# Reading an antibody interface, swap by swap

Our target is a stress-response A/B barrel domain-containing protein from Actinomycetes: MFRHVVMFTWTEAATEDQKTEVATRLRELPAVIGELRDYVVGADAGINEGNYDFAVVADFDSPEDYLVYRDHPTHRAVIAEFIAPIVASRAAVQYAF

Our starting binder is an antibody Fv: VH: QVQLQQSGPRLVRPSQTLSLTCAISGDSIDKTLNIWSWIRQSPSRGLEWLGRTYFSSKWYNDYAVSVKSRITVNPDTSRNQFTLQLNSVTPEDTALYYCARTSTEISGLVLAYWGQGTLVTVSS VL: QSALTQPASVSGSPGQSITISCTGTSSDTRYFQFMSWYQQHPDKAPKVLLYDVSKRPSGVSSRFSGSKSGNTASLTISGLQAEDQADYHCSSAIGNQGIVFGGGTKLTVL

A model of the two together, with the target as the first chain:
């Protein structure tokens, strides 16, 4: 198995409707991208100061299947239309498990 | 305005290859956000998604299981079009054929732009 | 194969409300989580009517509404009008297998 983890912070101008739309459009991706084995997204719970605002955890059978997801037009459309307008920072890590 | 214009023969004999073309205006076939599909419609089977092509560093294809052994969807970037080829047709392949593009503006699960449709009859 | 079942026809009178159902028959609930609806008038291509169960694209009347309960999505048309006479198709996306459509429902406005 191969896991891709991404976290975002949002700009101050980001609205709650915009943040919700990101979550909704991302949650559709398993219905379009068969290589996604497990896909979980969520907003930070707000318990600790200094956390990022939002996380994506995506699981694949292999790094090759991750590349299909990375380059998939529907995933890139979600990034361009919904994430890019409100993102302030991004961090990511990937590992085999 | 994205427009999809279909062309191709309306009569095909059994065992031959059905070949249709979808020409694109107002958009680019190789744009990395775009997914291009063929769909058909018949009274007995309703709407059936057949397959798709899209470009992301290279060309990808997905095909419906029911036609996977007989179908090819080919992009042609020089003409800004894509084609459907369905081999070894039978009268059960008689249908109204559509090309379409997936939405990028709302949900990537829906087909937002459609060609005008081409009725293809498979008969001797 | 279709994993989505719709009634073959429904009818109603102008001003009434009608509901068209779309029931998933697959045990995999992912296939009917994000149901969509298309409207198709005679001799025309299908047009997106609803997506994400209940969301309307720009230009679609608020007389069209959608809901889901379990594995059944419902399209409701209120204040039925003559131009609503058309075929209605539900759909779901199924990963690399593409899009599945229901069998379609012919709506007759009496």
């Amino acid at each position: 198995m191969f896991r891709h983890v991404v976290m975002f912070t949002w700009t101050e101008a980001a609205t709650e409707d915009q943040k919700t739309e990101v979550a909704t459009r991302l949650r559709e991706l398993p219905a379009v991208i068969g290589e996604l084995r497990d896909y979980v997204v969520g907003a930070d719970a707000g318990i600790n100061e200094g956390n990022y605002d939002f996380a994506v955890v995506a699981d694949f059978d292999s790094p090759e299947d991750y590349l299909v997801y990375r380059d998939h037009p529907t995933h890139r459309a979600v990034i361009a239309e919904f994430i890019a307008p409100i993102v302030a920072s991004r961090a990511a890590v990937q590992y085999a498990f | 305005q994205v427009q999809l214009q279909q062309s191709g023969p309306r009569l095909v004999r059994p065992s031959q290859t059905l070949s249709l073309t979808c020409a694109i205006s107002g958009d680019s076939i190789d744009k990395t956000l775009n997914i291009w599909s063929w769909i058909r419609q018949s009274p007995s089977r309703g709407l059936e998604w057949l397959g798709r092509t899209y470009f992301s560093s290279k060309w990808y294809n997905d095909y419906a299981v029911s036609v996977k052994s007989r179908i090819t969807v080919n992009p042609d970037t020089s003409r800004n079009q894509f084609t459907l080829q369905l081999n070894s047709v039978t009268p059960e392949d008689t249908a109204l054929y559509y090309c379409a593009r997936t939405s990028t503006e709302i949900s990537g699960l829906v087909l937002a732009y459609w060609g005008q449709g081409t009725l293809v009859t498979v008969s001797s | 194969q279709s994993a989505l079942t719709q009634p073959a026809s429904v009818s109603g009178s102008p001003g009434q409300s009608i509901t068209i159902s779309c029931t998933g028959t697959s045990s995999d609930t992912r296939y009917f989580q994000f149901m969509s609806w298309y409207q198709q008038h005679p001799d025309k291509a299908p047009k997106v009517l609803l997506y994400d169960v209940s969301k309307r694209p720009s230009g679609v009347s608020s007389r069209f509404s959608g809901s889901k309960s379990g594995n059944t999505a419902s399209l409701t048309i209120s204040g039925l009008q003559a131009e609503d006479q058309a075929d209605y198709h539900c759909s779901s996306a199924i990963g690399n297998q593409g899009i599945v459509f229901g069998g379609g429902t012919k709506l007759t406005v009496l």

The site is mostly helical. One target stretch, Glu21 to Leu36, faces the VL loops and parts of VH. The other, Leu67 to Phe82, faces VH. Both mix charged side chains with small nonpolar ones, such as Ala31 and Pro73.

Binder residues are marked VH or VL, and unmarked residues belong to the target. Numbering runs sequentially along each chain. All structures and outcomes are computed, and none has been checked by experiment. We compare each variant with the current lead, the best design up to that point.

## 1. VH p.Glu105Ser and VL p.Gly95Lys

We begin with VH p.Glu105Ser in CDR-H3 and VL p.Gly95Lys in CDR-L3. Predicted binding is much stronger. The backbone hydrogen bond from VL Gly95 to Ala31 gives way to bonds from VL Lys95 to the backbone of Pro30 and Leu36. Lysine plausibly suits the carbonyls exposed where a helix ends. VH position 105 only grazes Phe82 either way.

Elsewhere, the backbones of VH Gly108 and VH Leu109 bond to Glu28, and VH Thr104 meets Glu81, while some contacts with Arg25, Ala31 and Pro73 lapse. We cannot divide the credit, and both swaps enter the current lead.

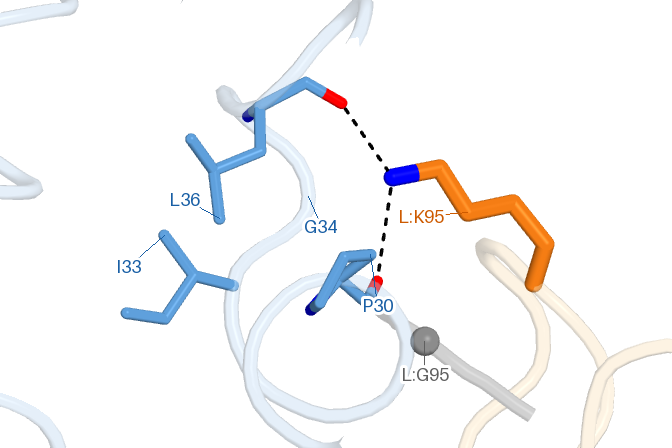
VL p.Gly95Lys, with the old binder laid onto the new pose, shows the old residue in gray, the new in orange, and target Pro30, Ile33, Gly34 and Leu36 in blue. Only one of the repeated predictions is pictured each time, with dashes for its possible hydrogen bonds; the text counts only contacts that most of the models share.

## 2. VL p.Asp52Lys

With VL p.Asp52Lys in CDR-L2, predicted binding is much weaker. The aspartate sits near two like charges, Glu21 and Glu28, but forms a salt bridge with Arg25. Lysine yields no reliable model of the complex, suggesting that pairing with Arg25 outweighs those acidic neighbours. We keep aspartate.

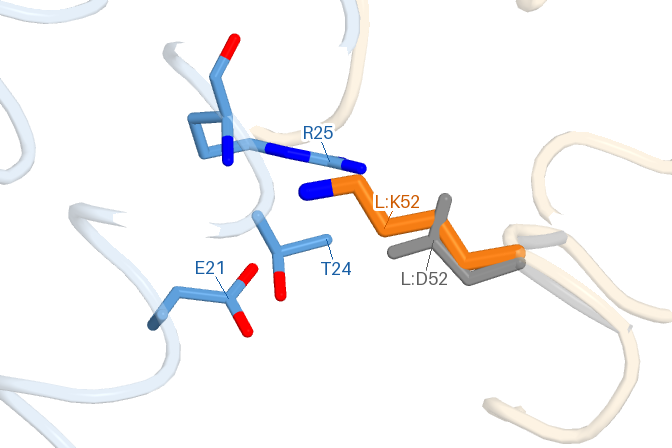
VL p.Asp52Lys is overlaid on the earlier pose beside Glu21, Thr24 and Arg25.

## 3. VH p.Ser107Gly and VH p.Gly108Leu

Pairing VH p.Ser107Gly with VH p.Gly108Leu in CDR-H3 makes predicted binding far weaker. Both original residues hydrogen-bond to Glu28, serine through its hydroxyl and glycine through its backbone. The variant cannot be placed with confidence. The missing hydroxyl, the added bulk, or both could be responsible, and neither swap stays.

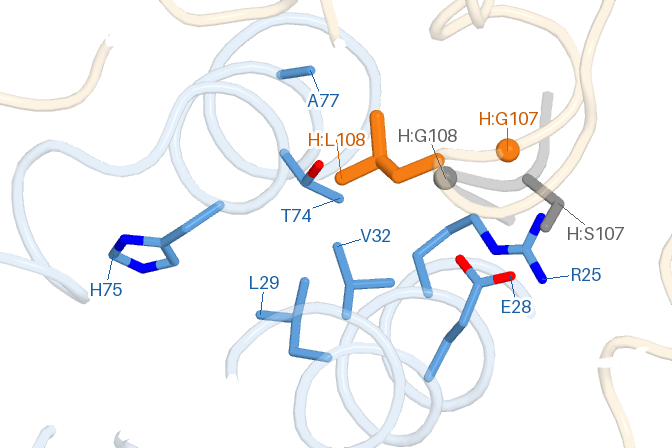
VH p.Ser107Gly and VH p.Gly108Leu are overlaid on the earlier pose near Arg25, Glu28, Val32 and Thr74.

## 4. VH p.Tyr54Asn

Now take VH p.Tyr54Asn in CDR-H2: predicted binding is much weaker. Tyrosine rests against His72 and Pro73, whose rings are natural partners for an aromatic face. Small, polar asparagine probably cannot replace that surface, though we have no dependable pose to inspect. Tyrosine stays.

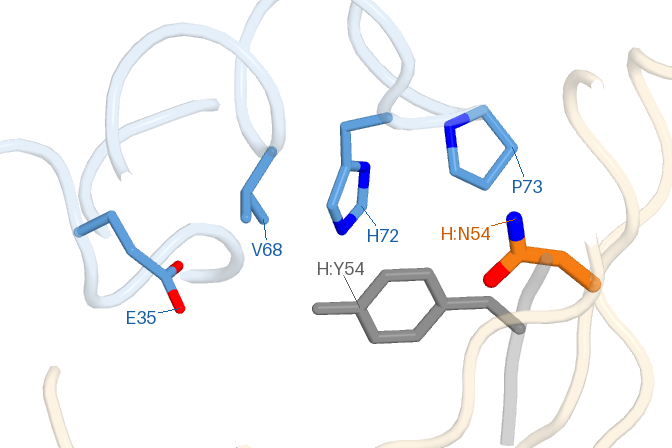
VH p.Tyr54Asn appears with Glu35, Val68, His72 and Pro73.

## 5. VH p.Ile35Val

VH p.Ile35Val trims one carbon from CDR-H1, and predicted binding is weaker. Isoleucine brushes Val32, His72, Pro73 and Thr74, whereas valine settles against Pro73. However, VH Ser56 loses its bond to the His72 backbone, and VH Thr104 loses its packing against Ala77 and Glu81. Perhaps the smaller residue shifts how neighbouring loops sit. We retain isoleucine.

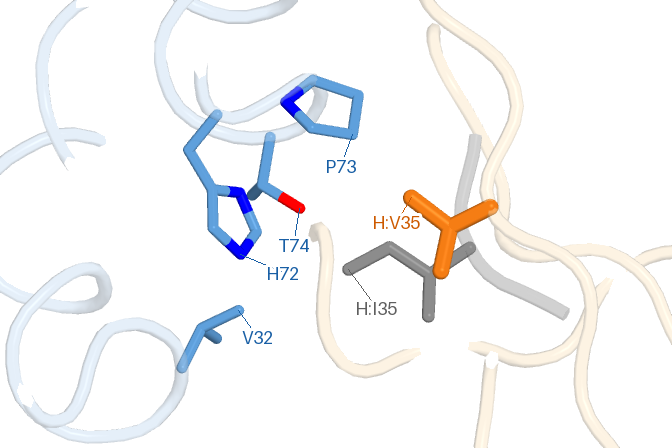
VH p.Ile35Val is shown among Val32, His72, Pro73 and Thr74.

## 6. VH p.Ile35His and VL p.Tyr31Phe

This variant combines VH p.Ile35His with VL p.Tyr31Phe in CDR-L1. Predicted binding comes out far weaker. In the current lead, VH Ile35 lies between the two target stretches, and VL Tyr31 leans on Pro30 and Ala31. Adding a polar ring at one and removing a hydroxyl at the other leaves no trustworthy pose. We cannot separate their effects, and both are dropped.

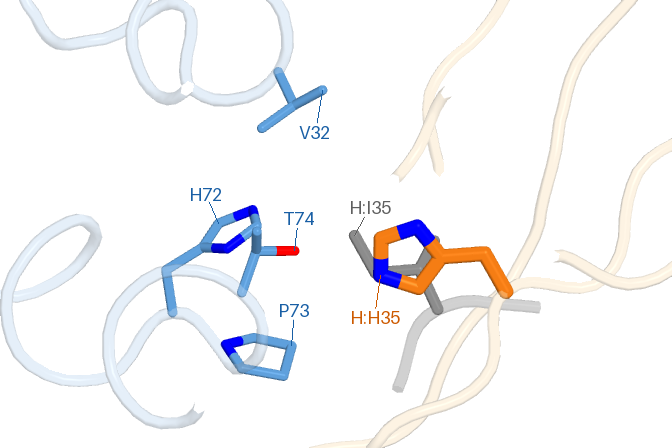
VH p.Ile35His is drawn with Val32, His72, Pro73 and Thr74.

## 7. VH p.Leu33Gly

Removing a CDR-H1 side chain through VH p.Leu33Gly gives much weaker predicted binding. Leucine lies against Arg76 and Ala77, while glycine hardly reaches Pro73. VH Thr32 and VH Ile35 pick up packing, but VH Ser56 and VH Ser57 lose hydrogen bonds to the Val68–His72 segment. Leucine's nonpolar bulk may help seat both loops, and it stays.

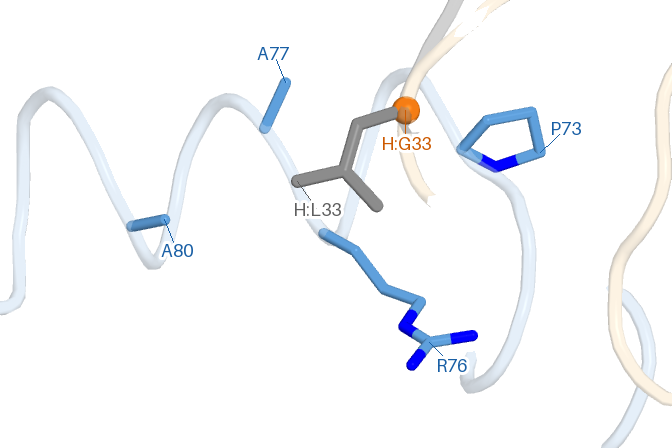
VH p.Leu33Gly appears beside Pro73, Arg76, Ala77 and Ala80.

## 8. VH p.Ser57Thr

VH p.Ser57Thr adds a methyl group to CDR-H2, and predicted binding is stronger. Serine's hydrogen bond to Asp71 is exchanged for threonine's contact with Leu67, and VH Ser56 now nestles against Val68. Covering this nonpolar patch seems worth more than the hydrogen bond. The swap joins the current lead.

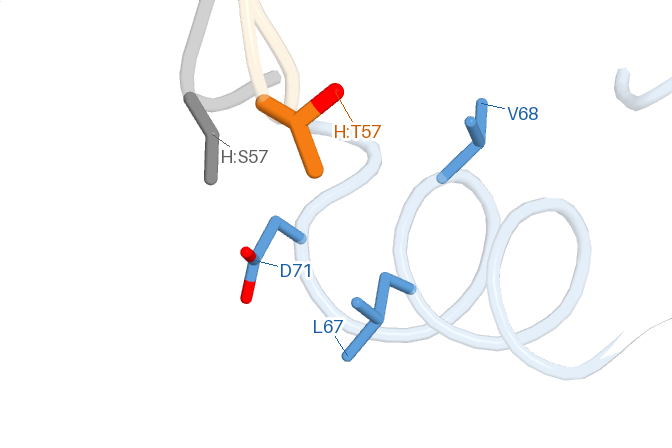
VH p.Ser57Thr is shown with Leu67, Val68 and Asp71.

## 9. VH p.Tyr54Thr

What about VH p.Tyr54Thr? Predicted binding is far weaker, and no convincing pose emerges. Threonine has a hydroxyl, as tyrosine does, but presumably lacks the reach and flat surface to cover His72 and Pro73. The current lead stands.

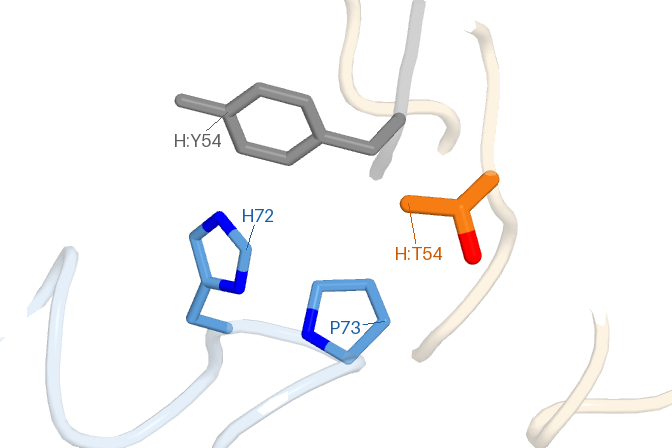
VH p.Tyr54Thr is drawn beside His72 and Pro73.

## 10. VH p.Thr32Tyr and VH p.Ser105Phe

Here VH p.Thr32Tyr in CDR-H1 accompanies VH p.Ser105Phe in CDR-H3, and predicted binding is weaker. The original residues only skim Pro73 and Phe82, respectively. Tyrosine now presses on Arg76 and phenylalanine on Glu81, but VH Thr104 loses both its hydrogen bond and its packing with Glu81. The new contacts may displace better ones. Neither swap is kept.

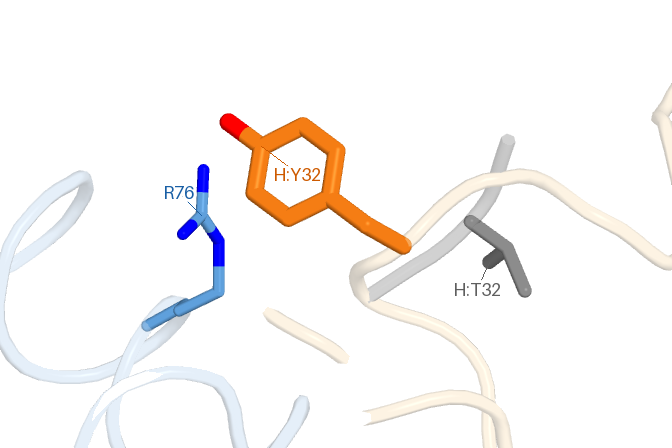
VH p.Thr32Tyr appears next to Arg76.

## 11. VH p.Tyr54Arg

For VH p.Tyr54Arg, predicted binding is much weaker. Arginine has ample length, yet its placement against the target is uncertain. Taken with asparagine and threonine, this suggests that His72 and Pro73 favor an aromatic ring over reach alone. We keep tyrosine.

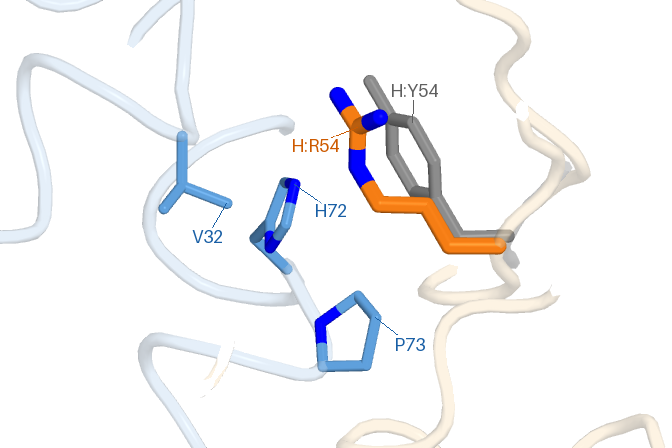
VH p.Tyr54Arg is overlaid on the earlier pose with Val32, His72 and Pro73.

## 12. VL p.Phe34Leu

In CDR-L1, VL p.Phe34Leu leaves predicted binding far weaker. Phenylalanine spreads across Thr24, Arg27 and Glu28, probably using the carbon portions of these polar residues. Leucine gives no reliable pose, so hydrophobicity without the broad ring appears insufficient. Phenylalanine remains.

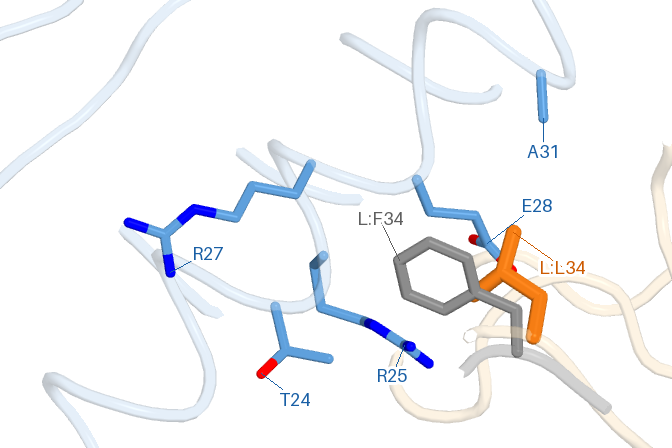
VL p.Phe34Leu is overlaid on the earlier pose near Thr24, Arg27 and Glu28.

## 13. VH p.Tyr60Arg

In CDR-H2, VH p.Tyr60Arg makes predicted binding stronger. Both side chains lie against Val68. Meanwhile, VH Ile35 gains packing with Pro73, and VH Ser56 loses its packing with Val68. These contacts do not explain the gain. Arginine goes into the current lead.

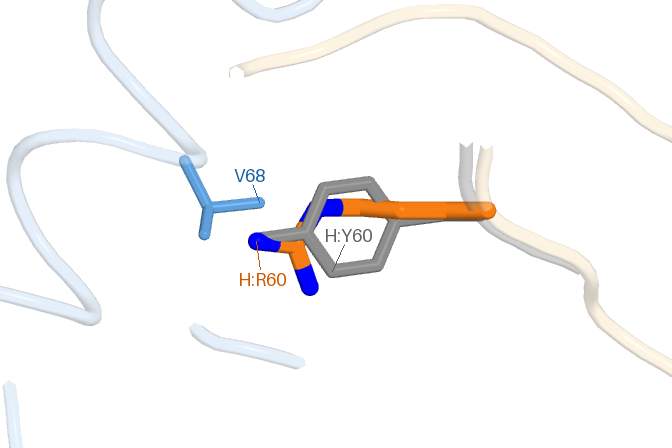
VH p.Tyr60Arg is shown beside Val68.

## 14. VH p.Thr32Phe and VL p.Ala93Tyr

Combine VH p.Thr32Phe with VL p.Ala93Tyr in CDR-L3, and predicted binding is much weaker. In the current lead, VH Thr32 hydrogen-bonds to Arg76, while VL Ala93 just reaches Ala31. Phenylalanine cannot make that side-chain bond, and tyrosine may crowd its surroundings, but without a dependable pose both explanations are conjecture. We keep neither swap.

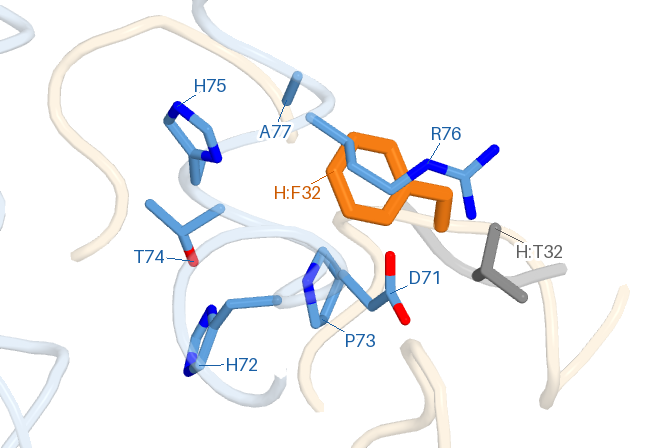
VH p.Thr32Phe is overlaid on the earlier pose along Asp71 through Ala77.

## 15. VH p.Thr32Leu and VL p.Phe34Arg

Together, VH p.Thr32Leu and VL p.Phe34Arg give far weaker predicted binding. Leucine gives up the hydrogen bond to Arg76, and arginine only skims the Thr24, Arg27 and Glu28 surface that phenylalanine covers. VH Arg52 and VH Leu109 also lose contacts with Val32, as does VL Tyr31 with Pro30. Either swap could drive this loosening, and both are discarded.

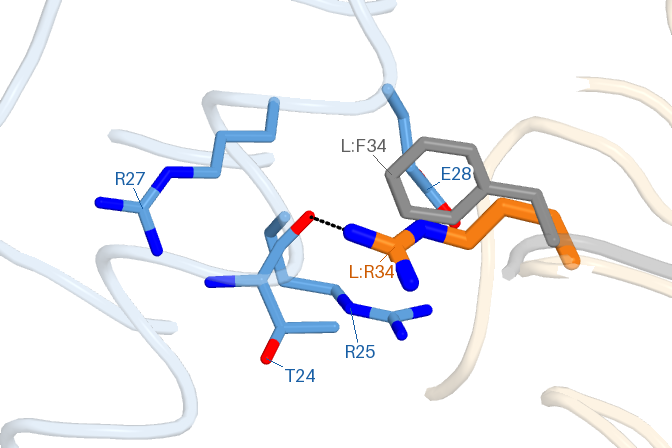
VL p.Phe34Arg appears with Thr24, Arg25, Arg27 and Glu28.

## 16. VL p.Lys55Phe

With VL p.Lys55Phe in CDR-L2, predicted binding is weaker. Lysine forms a salt bridge with Glu21 despite lying near positively charged Arg25. Phenylalanine removes that repulsion but makes only glancing contact with Glu21, so the bridge seems to matter more. Lysine stays.

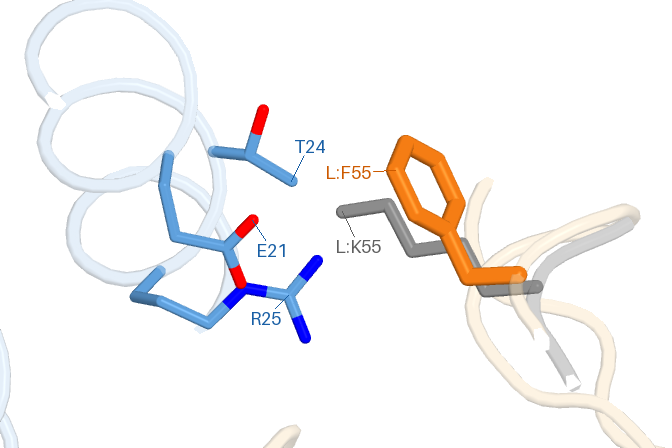
VL p.Lys55Phe is drawn with Glu21, Thr24 and Arg25.

## What this target wants

The best design overall is variant 13, carrying VH p.Ser57Thr, VH p.Tyr60Arg, VH p.Glu105Ser and VL p.Gly95Lys. Its interface is modelled with confidence, and predicted binding is much stronger than at the start.

Here is its sequence: VH: QVQLQQSGPRLVRPSQTLSLTCAISGDSIDKTLNIWSWIRQSPSRGLEWLGRTYFSTKWRNDYAVSVKSRITVNPDTSRNQFTLQLNSVTPEDTALYYCARTSTSISGLVLAYWGQGTLVTVSS VL: QSALTQPASVSGSPGQSITISCTGTSSDTRYFQFMSWYQQHPDKAPKVLLYDVSKRPSGVSSRFSGSKSGNTASLTISGLQAEDQADYHCSSAIKNQGIVFGGGTKLTVL

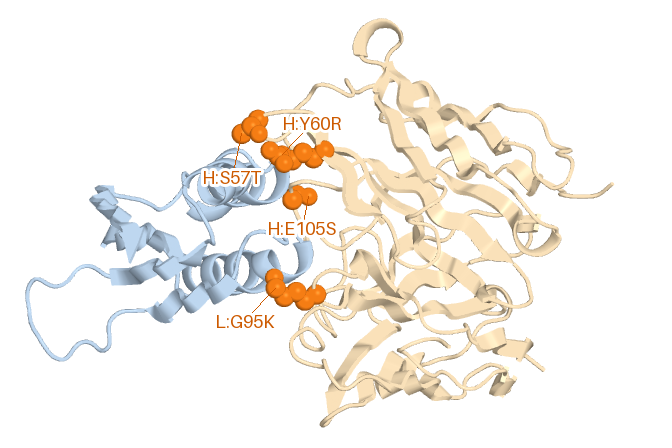
The whole final complex shows the target in pale blue and the binder in pale orange, with side chains that differ from the start as orange spheres.

The predictions favor aromatic rings at VH Tyr54, against His72 and Pro73, and at VL Phe34, across Thr24, Arg27 and Glu28. They favor aliphatic bulk at VH Leu33 and VH Ile35, with VH Thr57 and VH Arg60 covering Leu67 and Val68.

For polar contacts, they favor matching each charge to its direct partner: VL Asp52 with Arg25, and VL Lys55 with Glu21. With evidence only from paired swaps, they also support VL Lys95 reaching the target backbone, VH Thr32 bonding to Arg76, and small CDR-H3 residues, with VH Ser107 and VH Gly108 holding Glu28.

By the same predictions, we should avoid replacing those rings with nonaromatic residues, trimming the aliphatic side chains, or breaking a salt bridge to relieve nearby repulsion. Extra bulk at VH Thr32 or in CDR-H3 also deserves caution, since every paired swap that adds it weakens predicted binding.